# Side-chain edits in a minibinder against an HxlR-type protein

The target was an HTH hxlR-type domain-containing protein from Burkholderiaceae, with this sequence: MKSACYAQCIMKATSTVLSDCSIAATLSLIGEKWTILILRDIFHGVTRFDDFLRRLECSPAVLSARLKTLTEAGLLRRVGYKEPGERERFEYRPTRAAVELLPVLVGLMQWGDRHLAAGGTGPVEIRSRQNGQRVSVALVDEDGQAVSPSDMAVIPLATPGAPQD

The starting design was a helical minibinder of 80 residues: MTAYEYFFAIYFRIYEYYVETNASDEEYDRLFDDLNRRYRDIIRRARDRGRGLGSDRTRREFERLMDDFERELERGRARQ

Predicted starting complex, target first:
């Protein structure tokens, strides 16, 4: 009874959080493999359709659809350019919202390195230019102090704008 | 530092600036275009000299590029 009661309380709390979860909203925009890899390549300075296509090896139709989705979602902007003697073409550049995803991509990379790469390391490592130390992604509080996952409290909040009683 | 490392040191400083200062898309585009143009020019000059990208002269050109951007971004922050 005690374990069943505890599990029921947890289920209620997580159900409320999941129904309003911003993670689910984010995944509706970037939850596709090619979408995440486009963003990775944006952070490597790639902006042009043919360069994305060469790097990702997905079909042109898939790439076009993903770039369109990211643009409509406000994560990319289409920017015109014209090479001498050619018609105007378009490239894709990040918005501020997309640039704010950089720590998320680093977290994905480092998790993949640790759990999926042979030897626990991948082909790329991130270090501080100031002191050469490895950089990692962590939970921090308002004072910049690291917070262990075991010290997190998940606090359900009322739905904004919902009718009161 | 390799040519690749110089590019990304500056590229990520432009990203940081864009997020921290609420710089306009037009300002980001100008900075990004300037980085790409000057980076390509350094690469082209190294190839014209036939010495490869690791020469002392090419490294000094990349270091100057990085210093120029650091100063420009600092001035941009002061205007915010």
């Amino acid at each position: 009874m005690k374990s069943a009661c505890y599990a029921q309380c947890i289920m209620k709390a997580t159900s409320t959080v999941l129904s309003d979860c911003s993670i689910a909203a984010t995944l509706s925009l970037i939850g596709e493999k090619w979408t995440i890899l486009i963003l990775r390549d944006i952070f490597h300075g790639v902006t042009r359709f043919d360069d994305f296509l060469r790097r990702l090896e997905c079909s042109p139709a898939v790439l076009s659809a993903r770039l369109k989705t990211l643009t409509e979602a406000g994560l990319l902007r289409r920017v015109g350019y014209k090479e001498p003697g050619e018609r105007e073409r378009f490239e894709y550049r990040p918005t501020r919202a997309a640039v704010e995803l950089l720590p998320v991509l680093v977290g994905l990379m480092q998790w993949g390195d640790r759990h999926l790469a042979a030897g626990g390391t991948g082909p790329v490592e991130i270090r501080s230019r100031q002191n050469g130390q490895r950089v990692s992604v962590a939970l921090v509080d308002e004072d910049g102090q690291a917070v262990s996952p075991s010290d997190m409290a998940v606090i359900p909040l009322a739905t904004p704008g919902a009718p009161q009683d | 530092m390799t040519a690749y490392e110089y590019f990304f040191a500056i590229y990520f400083r432009i990203y940081e600036y864009y997020v921290e200062t609420n710089a306009s898309d037009e300002e980001y585009d100008r900075l990004f275009d300037d980085l790409n143009r000057r980076y390509r020019d350094i690469i082209r000059r190294a190839r014209d000299r036939g010495r490869g990208l690791g020469s002392d002269r090419t490294r000094r050109e990349f270091e100057r590029l990085m210093d120029d951007f650091e100063r420009e971004l600092e001035r941009g922050r002061a205007r915010q």

The site on the target combined nonpolar and charged surfaces. Target residues I42, F43, P94, V99 and L102 offered nonpolar side chains to helix 1 of the binder, which also reached target H44 and R129. Binder helix 2 faced target strands carrying R77, V79, Y81, E91 and R93, along with T47 and R48 in a loop. The end of helix 1 and the loop following it met target R96.

All structures and binding effects described here were computed with a model, and none was measured. Each mutant carried one edit and was compared with the incumbent, the best design up to that point.

## Helix 2 and its junction with helix 1

The edit N36R, in helix 2, raised computed binding. Binder N36 had made no consistent contact with the target, whereas the longer arginine formed a salt bridge with target E91. It also brought a positive charge near target R48 and R93, so the gain suggests that the salt bridge outweighed this repulsion. The mutant became the incumbent.

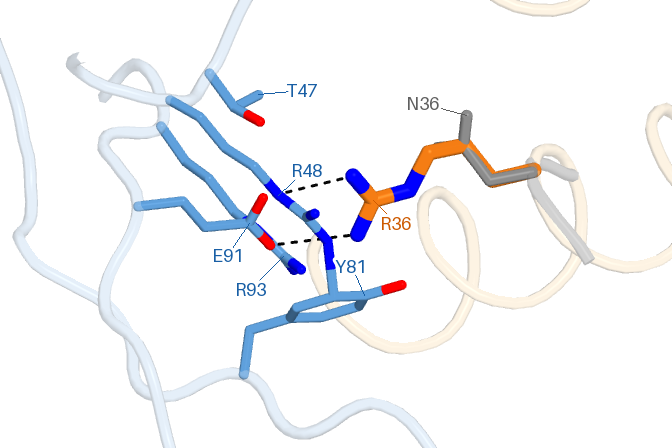
N36R is shown with target T47, R48, Y81, E91 and R93, with the old side chain in gray, the new one in orange and the target residues in blue. Throughout, dashed lines are the polar contacts of just the one model drawn; the text follows the consensus of the predictions, so the two can differ.

Y18D, near the end of helix 1, gave a far poorer predicted binder. The tyrosine had rested against target T95, R96 and V99 and was hydrogen-bonded to R96. With aspartate in its place, the binder could not be positioned reliably. An acid might seem a good partner for R96, but it probably could not replace the broad packing surface of the ring. Y18 stayed.

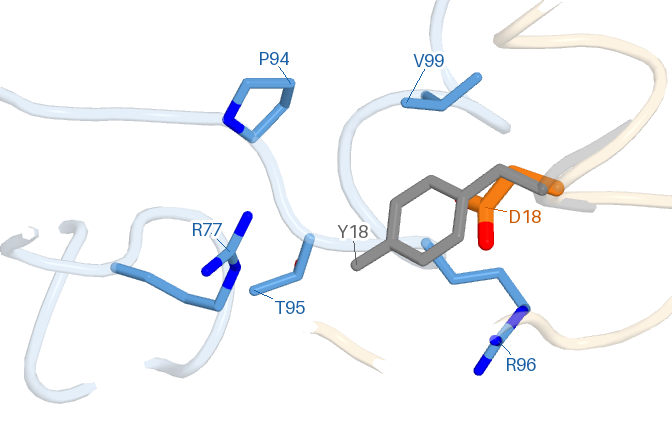
Y18D is overlaid on the incumbent's pose, beside target T95, R96 and V99.

With D33Y, in helix 2, computed binding was essentially unchanged. The aspartate had formed a salt bridge with target R93 while lying near the like charge of target E91. Tyrosine instead packed against target Y81 and E91 and hydrogen-bonded to the latter. Contacts also moved elsewhere: binder Y28 gained packing against target V99, for example, while binder V19 lost it. The gains and losses apparently balanced, and the edit was not kept.

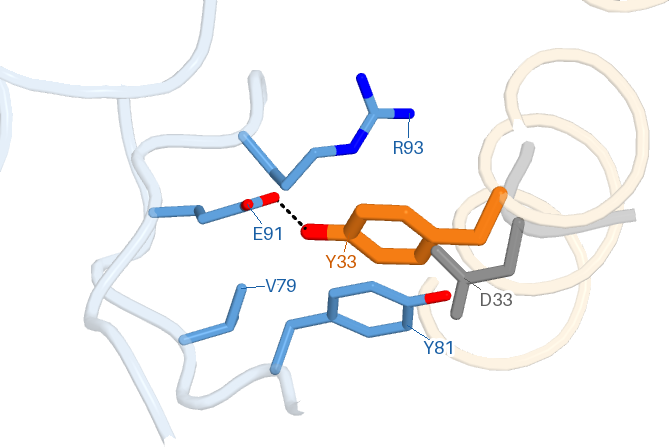
D33Y is shown with target V79, Y81, E91 and R93.

N22Y, in the loop between helices 1 and 2, was predicted neither to stabilize nor to destabilize the complex. Asparagine had only grazed target R96, and the tyrosine lay more fully against it. Binder R36 also lost its close approach to target R48. Although both changes looked favorable, they brought no clear benefit, and the incumbent stood.

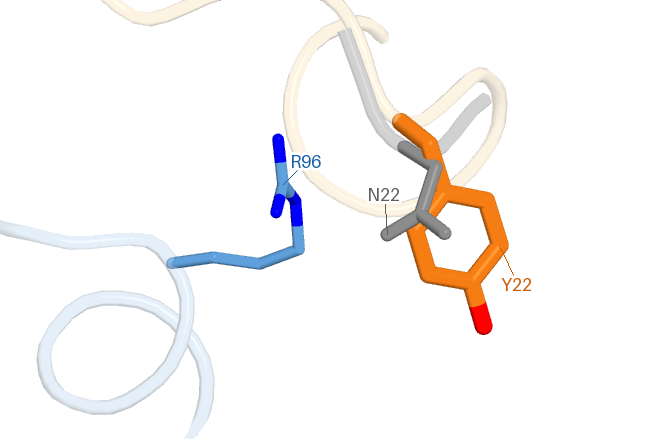
N22Y is shown beside target R96.

The helix 2 mutant R40I was about as good a predicted binder as the incumbent. Neither the arginine nor the isoleucine held a persistent contact with the target, which probably explains why so large a change in chemistry mattered so little. R40 was retained.

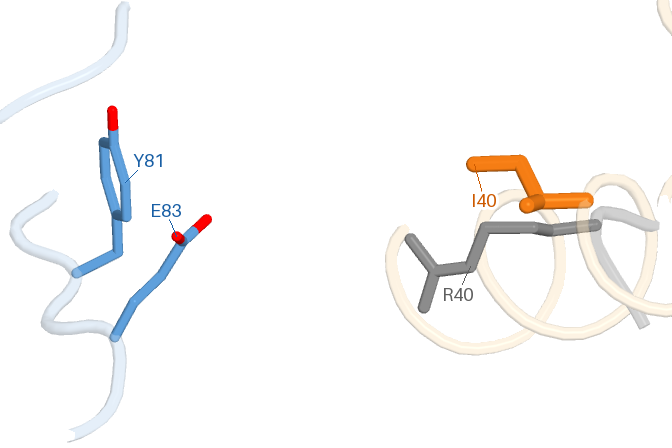
R40I is shown with target Y81 and E83.

F32Y added a hydroxyl to a ring on helix 2 and left computed binding about where it was. Both rings packed against target T47 and R93. Elsewhere, binder F8 gained contact with target G45 and binder R40 formed a salt bridge with target E83, without a net advantage. The site seemed to accept either aromatic side chain, and phenylalanine stayed.

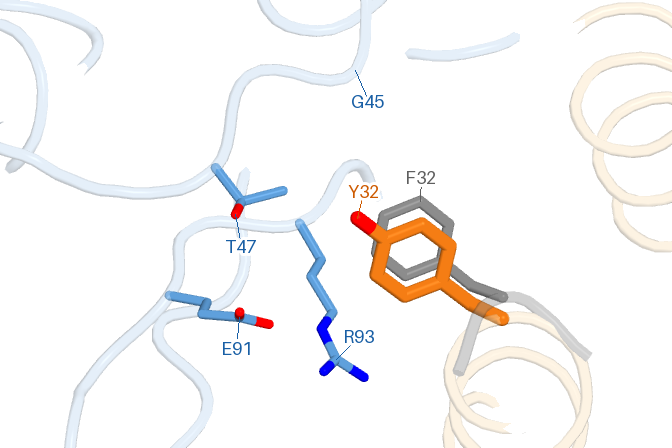
F32Y is shown with target G45, T47, E91 and R93.

## The side chains facing target R96 and R93

Y18L, in helix 1, was predicted to destabilize the complex greatly. The tyrosine's contacts with target T95, R96 and V99 gave way to a model with no dependable binding arrangement. Since leucine is nonpolar, hydrophobicity alone appeared insufficient here, and the reach, flat face or hydroxyl of tyrosine may have been needed. The edit was discarded.

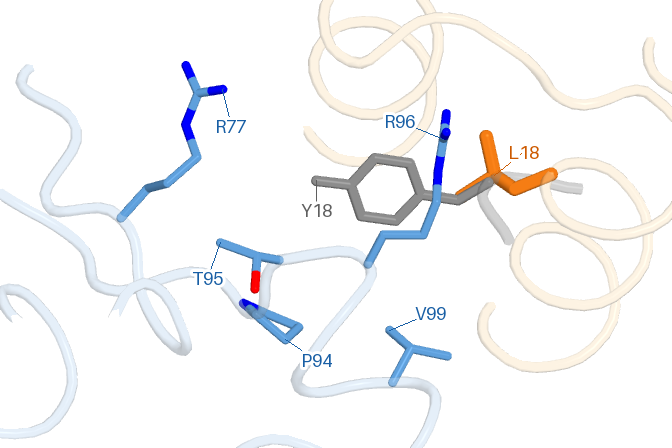
Y18L is shown with target P94, T95, R96 and V99.

Computed binding went down with D29W, in helix 2. The aspartate had formed salt bridges with both R77 and R93 of the target. Tryptophan packed against those arginines and target V79 and hydrogen-bonded to the backbone of target P94, but the binder shifted. Some new contacts appeared elsewhere, while binder F8 lost target H44 and binder Y11 lost target I42 and G45. The added packing probably did not repay the missing charge pairs and the disturbance of helix 1, and D29 was kept.

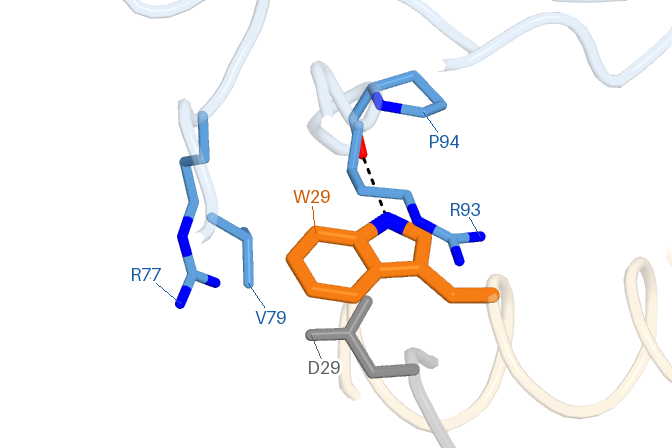
D29W is shown with target R77, V79, R93 and P94.

Y18Q, in helix 1, sent computed binding sharply down. The modelled complex was too uncertain for contacts to be assigned to the glutamine. This side chain can donate and accept hydrogen bonds, but it lacks the ring that had covered target T95, R96 and V99. Acidic, aliphatic and neutral polar replacements had now all fared badly, which pointed to a need for a large aromatic side chain. The incumbent kept its tyrosine.

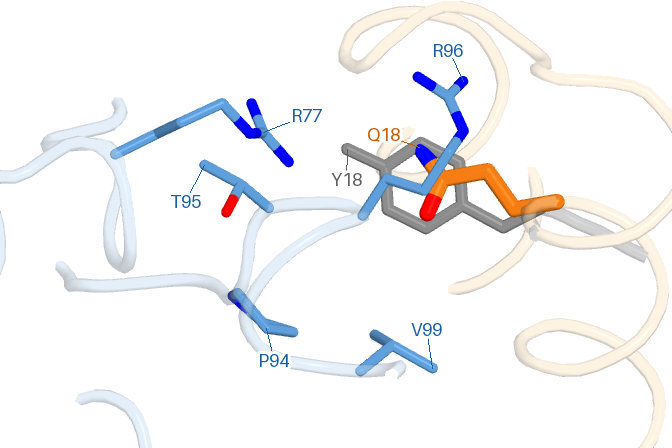
Y18Q is overlaid on the incumbent's pose, beside target T95, R96 and V99.

The helix 2 edit D33Q produced a much poorer predicted binder and was dropped. It removed the acid that had paired with target R93, and the mutant had no well-defined position on the target. Loss of the salt bridge was not a sufficient explanation, because D33Y had given it up without harm. The contacts did not reveal why glutamine was so costly.

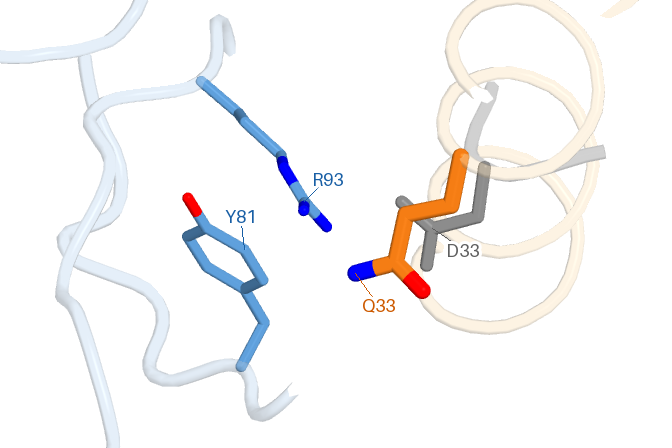
D33Q is shown with target Y81 and R93.

## Charged positions on helices 1 and 2

R13M, in helix 1, was predicted to stabilize the complex. Binder R13 had sat close to target R129, placing two positive charges together. The neutral methionine made only slight contact with R129, so the benefit more likely came from relieving repulsion than from new packing. R13M joined N36R in the incumbent.

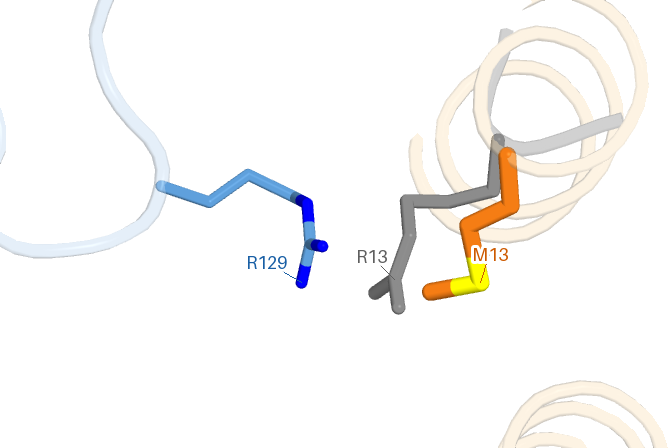
R13M is shown beside target R129.

D29K reversed a charge on helix 2, and computed binding fell steeply. Where aspartate had bridged target R77 and R93, lysine would bring a third positive charge, and no reliable complex emerged. Together with D29W, this suggested that the arginine pair favored a small, negatively charged partner. The edit was rejected.

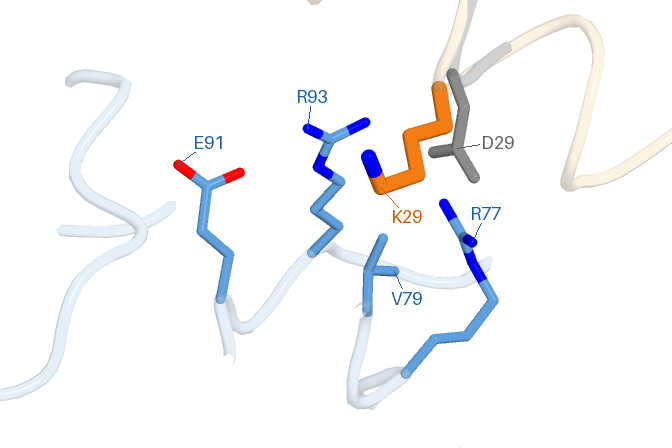
D29K is overlaid on the incumbent's pose, with target R77, V79, E91 and R93.

D33N, one turn further along helix 2, made no appreciable difference to computed binding. Asparagine replaced the salt bridge to target R93 with a hydrogen bond and packed against target Y81, while binder N22 lost a backbone hydrogen bond to target R96. Position 33 again appeared not to require a charge, although the contrast with glutamine, just one methylene longer, remained unexplained. The incumbent kept D33.

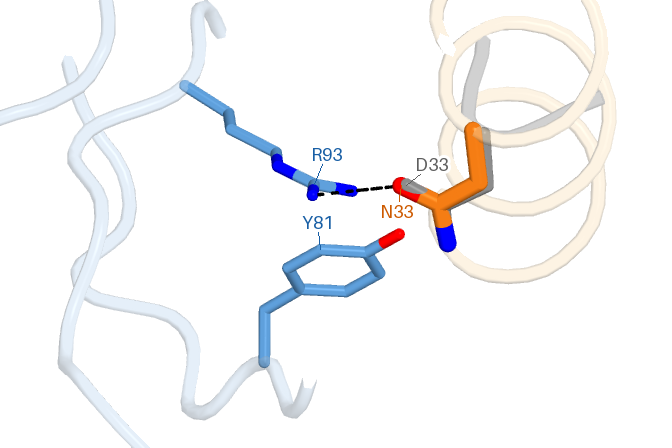
D33N is shown with target Y81 and R93.

## The packing surface and its polar neighbors

Y15L, in helix 1, gave a better predicted binder. The tyrosine had packed against target F43, P94 and V99, and leucine kept the contacts with F43 and V99. Binder Y28 gained packing against target R93, although binder Y18 and N22 lost hydrogen bonds to target R96. A smaller, wholly nonpolar side chain may have let the helices settle more comfortably on this hydrophobic patch. The result also hinted that Y18 mattered more for its packing than for its hydrogen bonds. Y15L was carried forward.

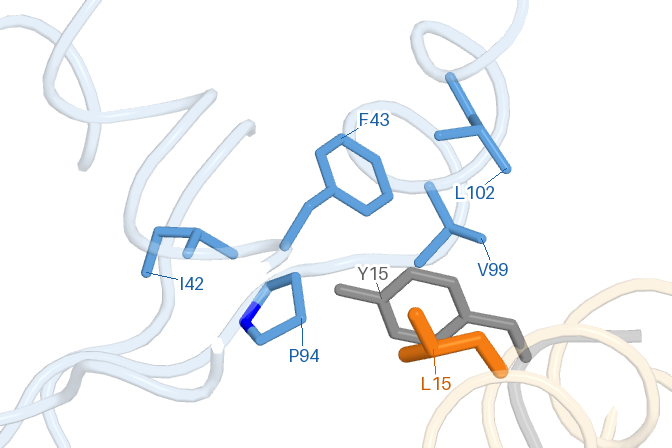
Y15L is shown with target I42, F43, P94, V99 and L102.

F32Q, in helix 2, was predicted to destabilize the complex severely. The ring had lain against target T47 and R93, whereas glutamine merely brushed R93. Nearby, binder R36 gained a hydrogen bond to the backbone of target G45 but lost its salt bridge with target E91 and its hydrogen bond to T47. Since tyrosine had been tolerated, a ring here probably supplied packing and may also have helped to position R36. F32 remained.

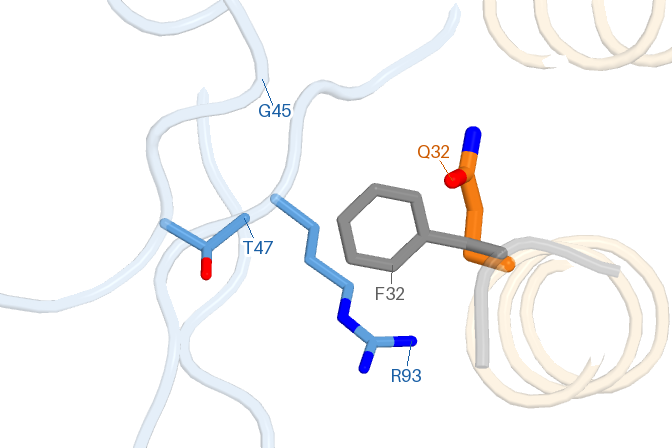
F32Q is shown with target G45, T47 and R93.

The helix 2 mutant D29N was a poorer predicted binder than the incumbent. Asparagine still packed against target R93 and reached both R77 and R93, but through hydrogen bonds in place of salt bridges. Because the two side chains are nearly the same size and shape, this comparison gave the cleanest evidence that the negative charge itself contributed. Aspartate was retained.

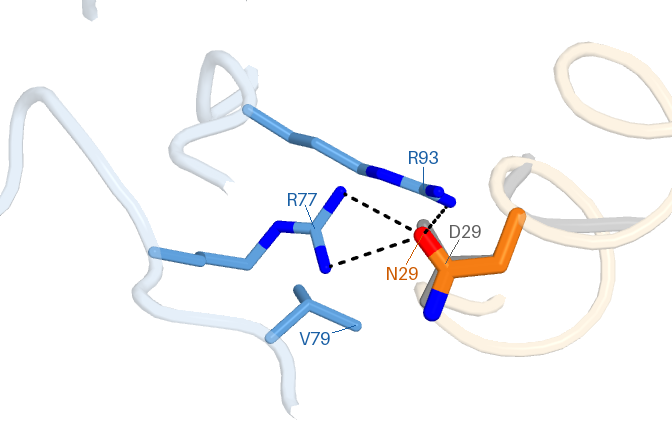
D29N is shown with target R77, V79 and R93.

Computed binding went up with F8L, in helix 1. Leucine packed against target H44, as phenylalanine had, and binder R36 lost its hydrogen bond to target T47. These contacts did not account for the gain, though the smaller side chain may have fitted better beside the histidine. The mutant became the incumbent.

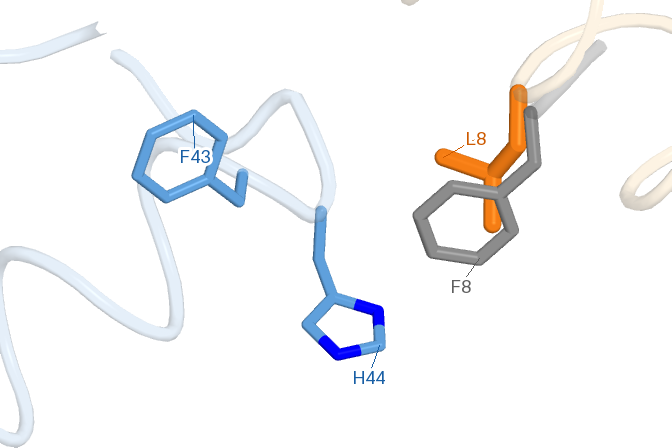
F8L is shown with target F43 and H44.

R40E reversed a charge on helix 2, and computed binding held roughly level. In this incumbent, R40 formed a salt bridge with target E83, while the glutamate found no lasting partner. Binder R36 regained its hydrogen bond to target T47. Taken with R40I, the result suggested that position 40 contributed little even when it made a salt bridge. The edit was not adopted.

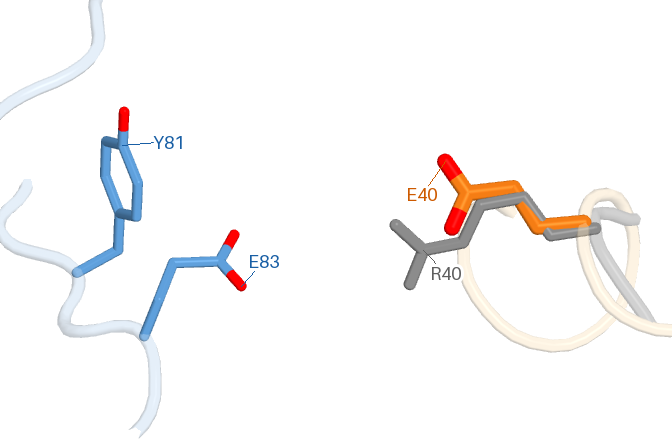
R40E is shown with target Y81 and E83.

## The interface as a whole

The best design combined F8L, R13M, Y15L and N36R and was a far better predicted binder than the start. Its sequence was: MTAYEYFLAIYFMILEYYVETNASDEEYDRLFDDLRRRYRDIIRRARDRGRGLGSDRTRREFERLMDDFERELERGRARQ

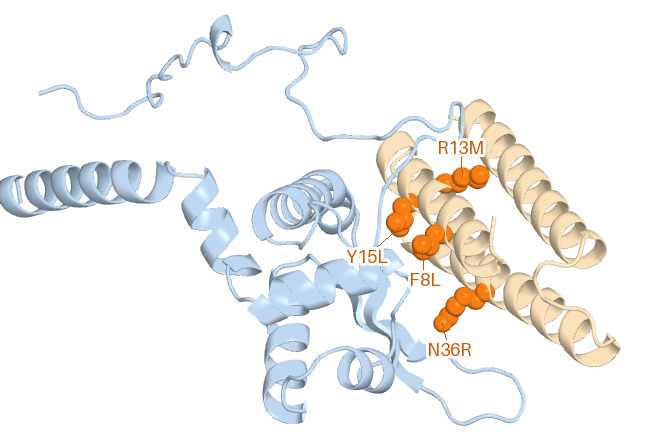
The final complex is shown with the target in pale blue, the binder in pale orange and the side chains changed by F8L, R13M, Y15L and N36R as orange spheres.

On helix 1, the predictions favored keeping Y18 against target T95 and R96, where aspartate, leucine and glutamine were all very costly. Rings were not preferred everywhere: leucine did better than the original aromatic at binder position 8, beside target H44, and at position 15, against target F43 and V99. At binder position 13, next to target R129, neutral methionine was preferred to arginine.

On helix 2, the predictions favored aspartate at position 29 to pair with target R77 and R93, phenylalanine or tyrosine at 32 to cover target T47 and R93, and arginine at 36 to reach target E91. Binder positions 22 and 40 were indifferent to the edits tried, and position 33 accepted aspartate, asparagine or tyrosine. The predictions argued against removing the ring at binder position 18 or 32, neutralizing or reversing the charge at 29, placing glutamine at 33, and leaving a positive charge facing target R129.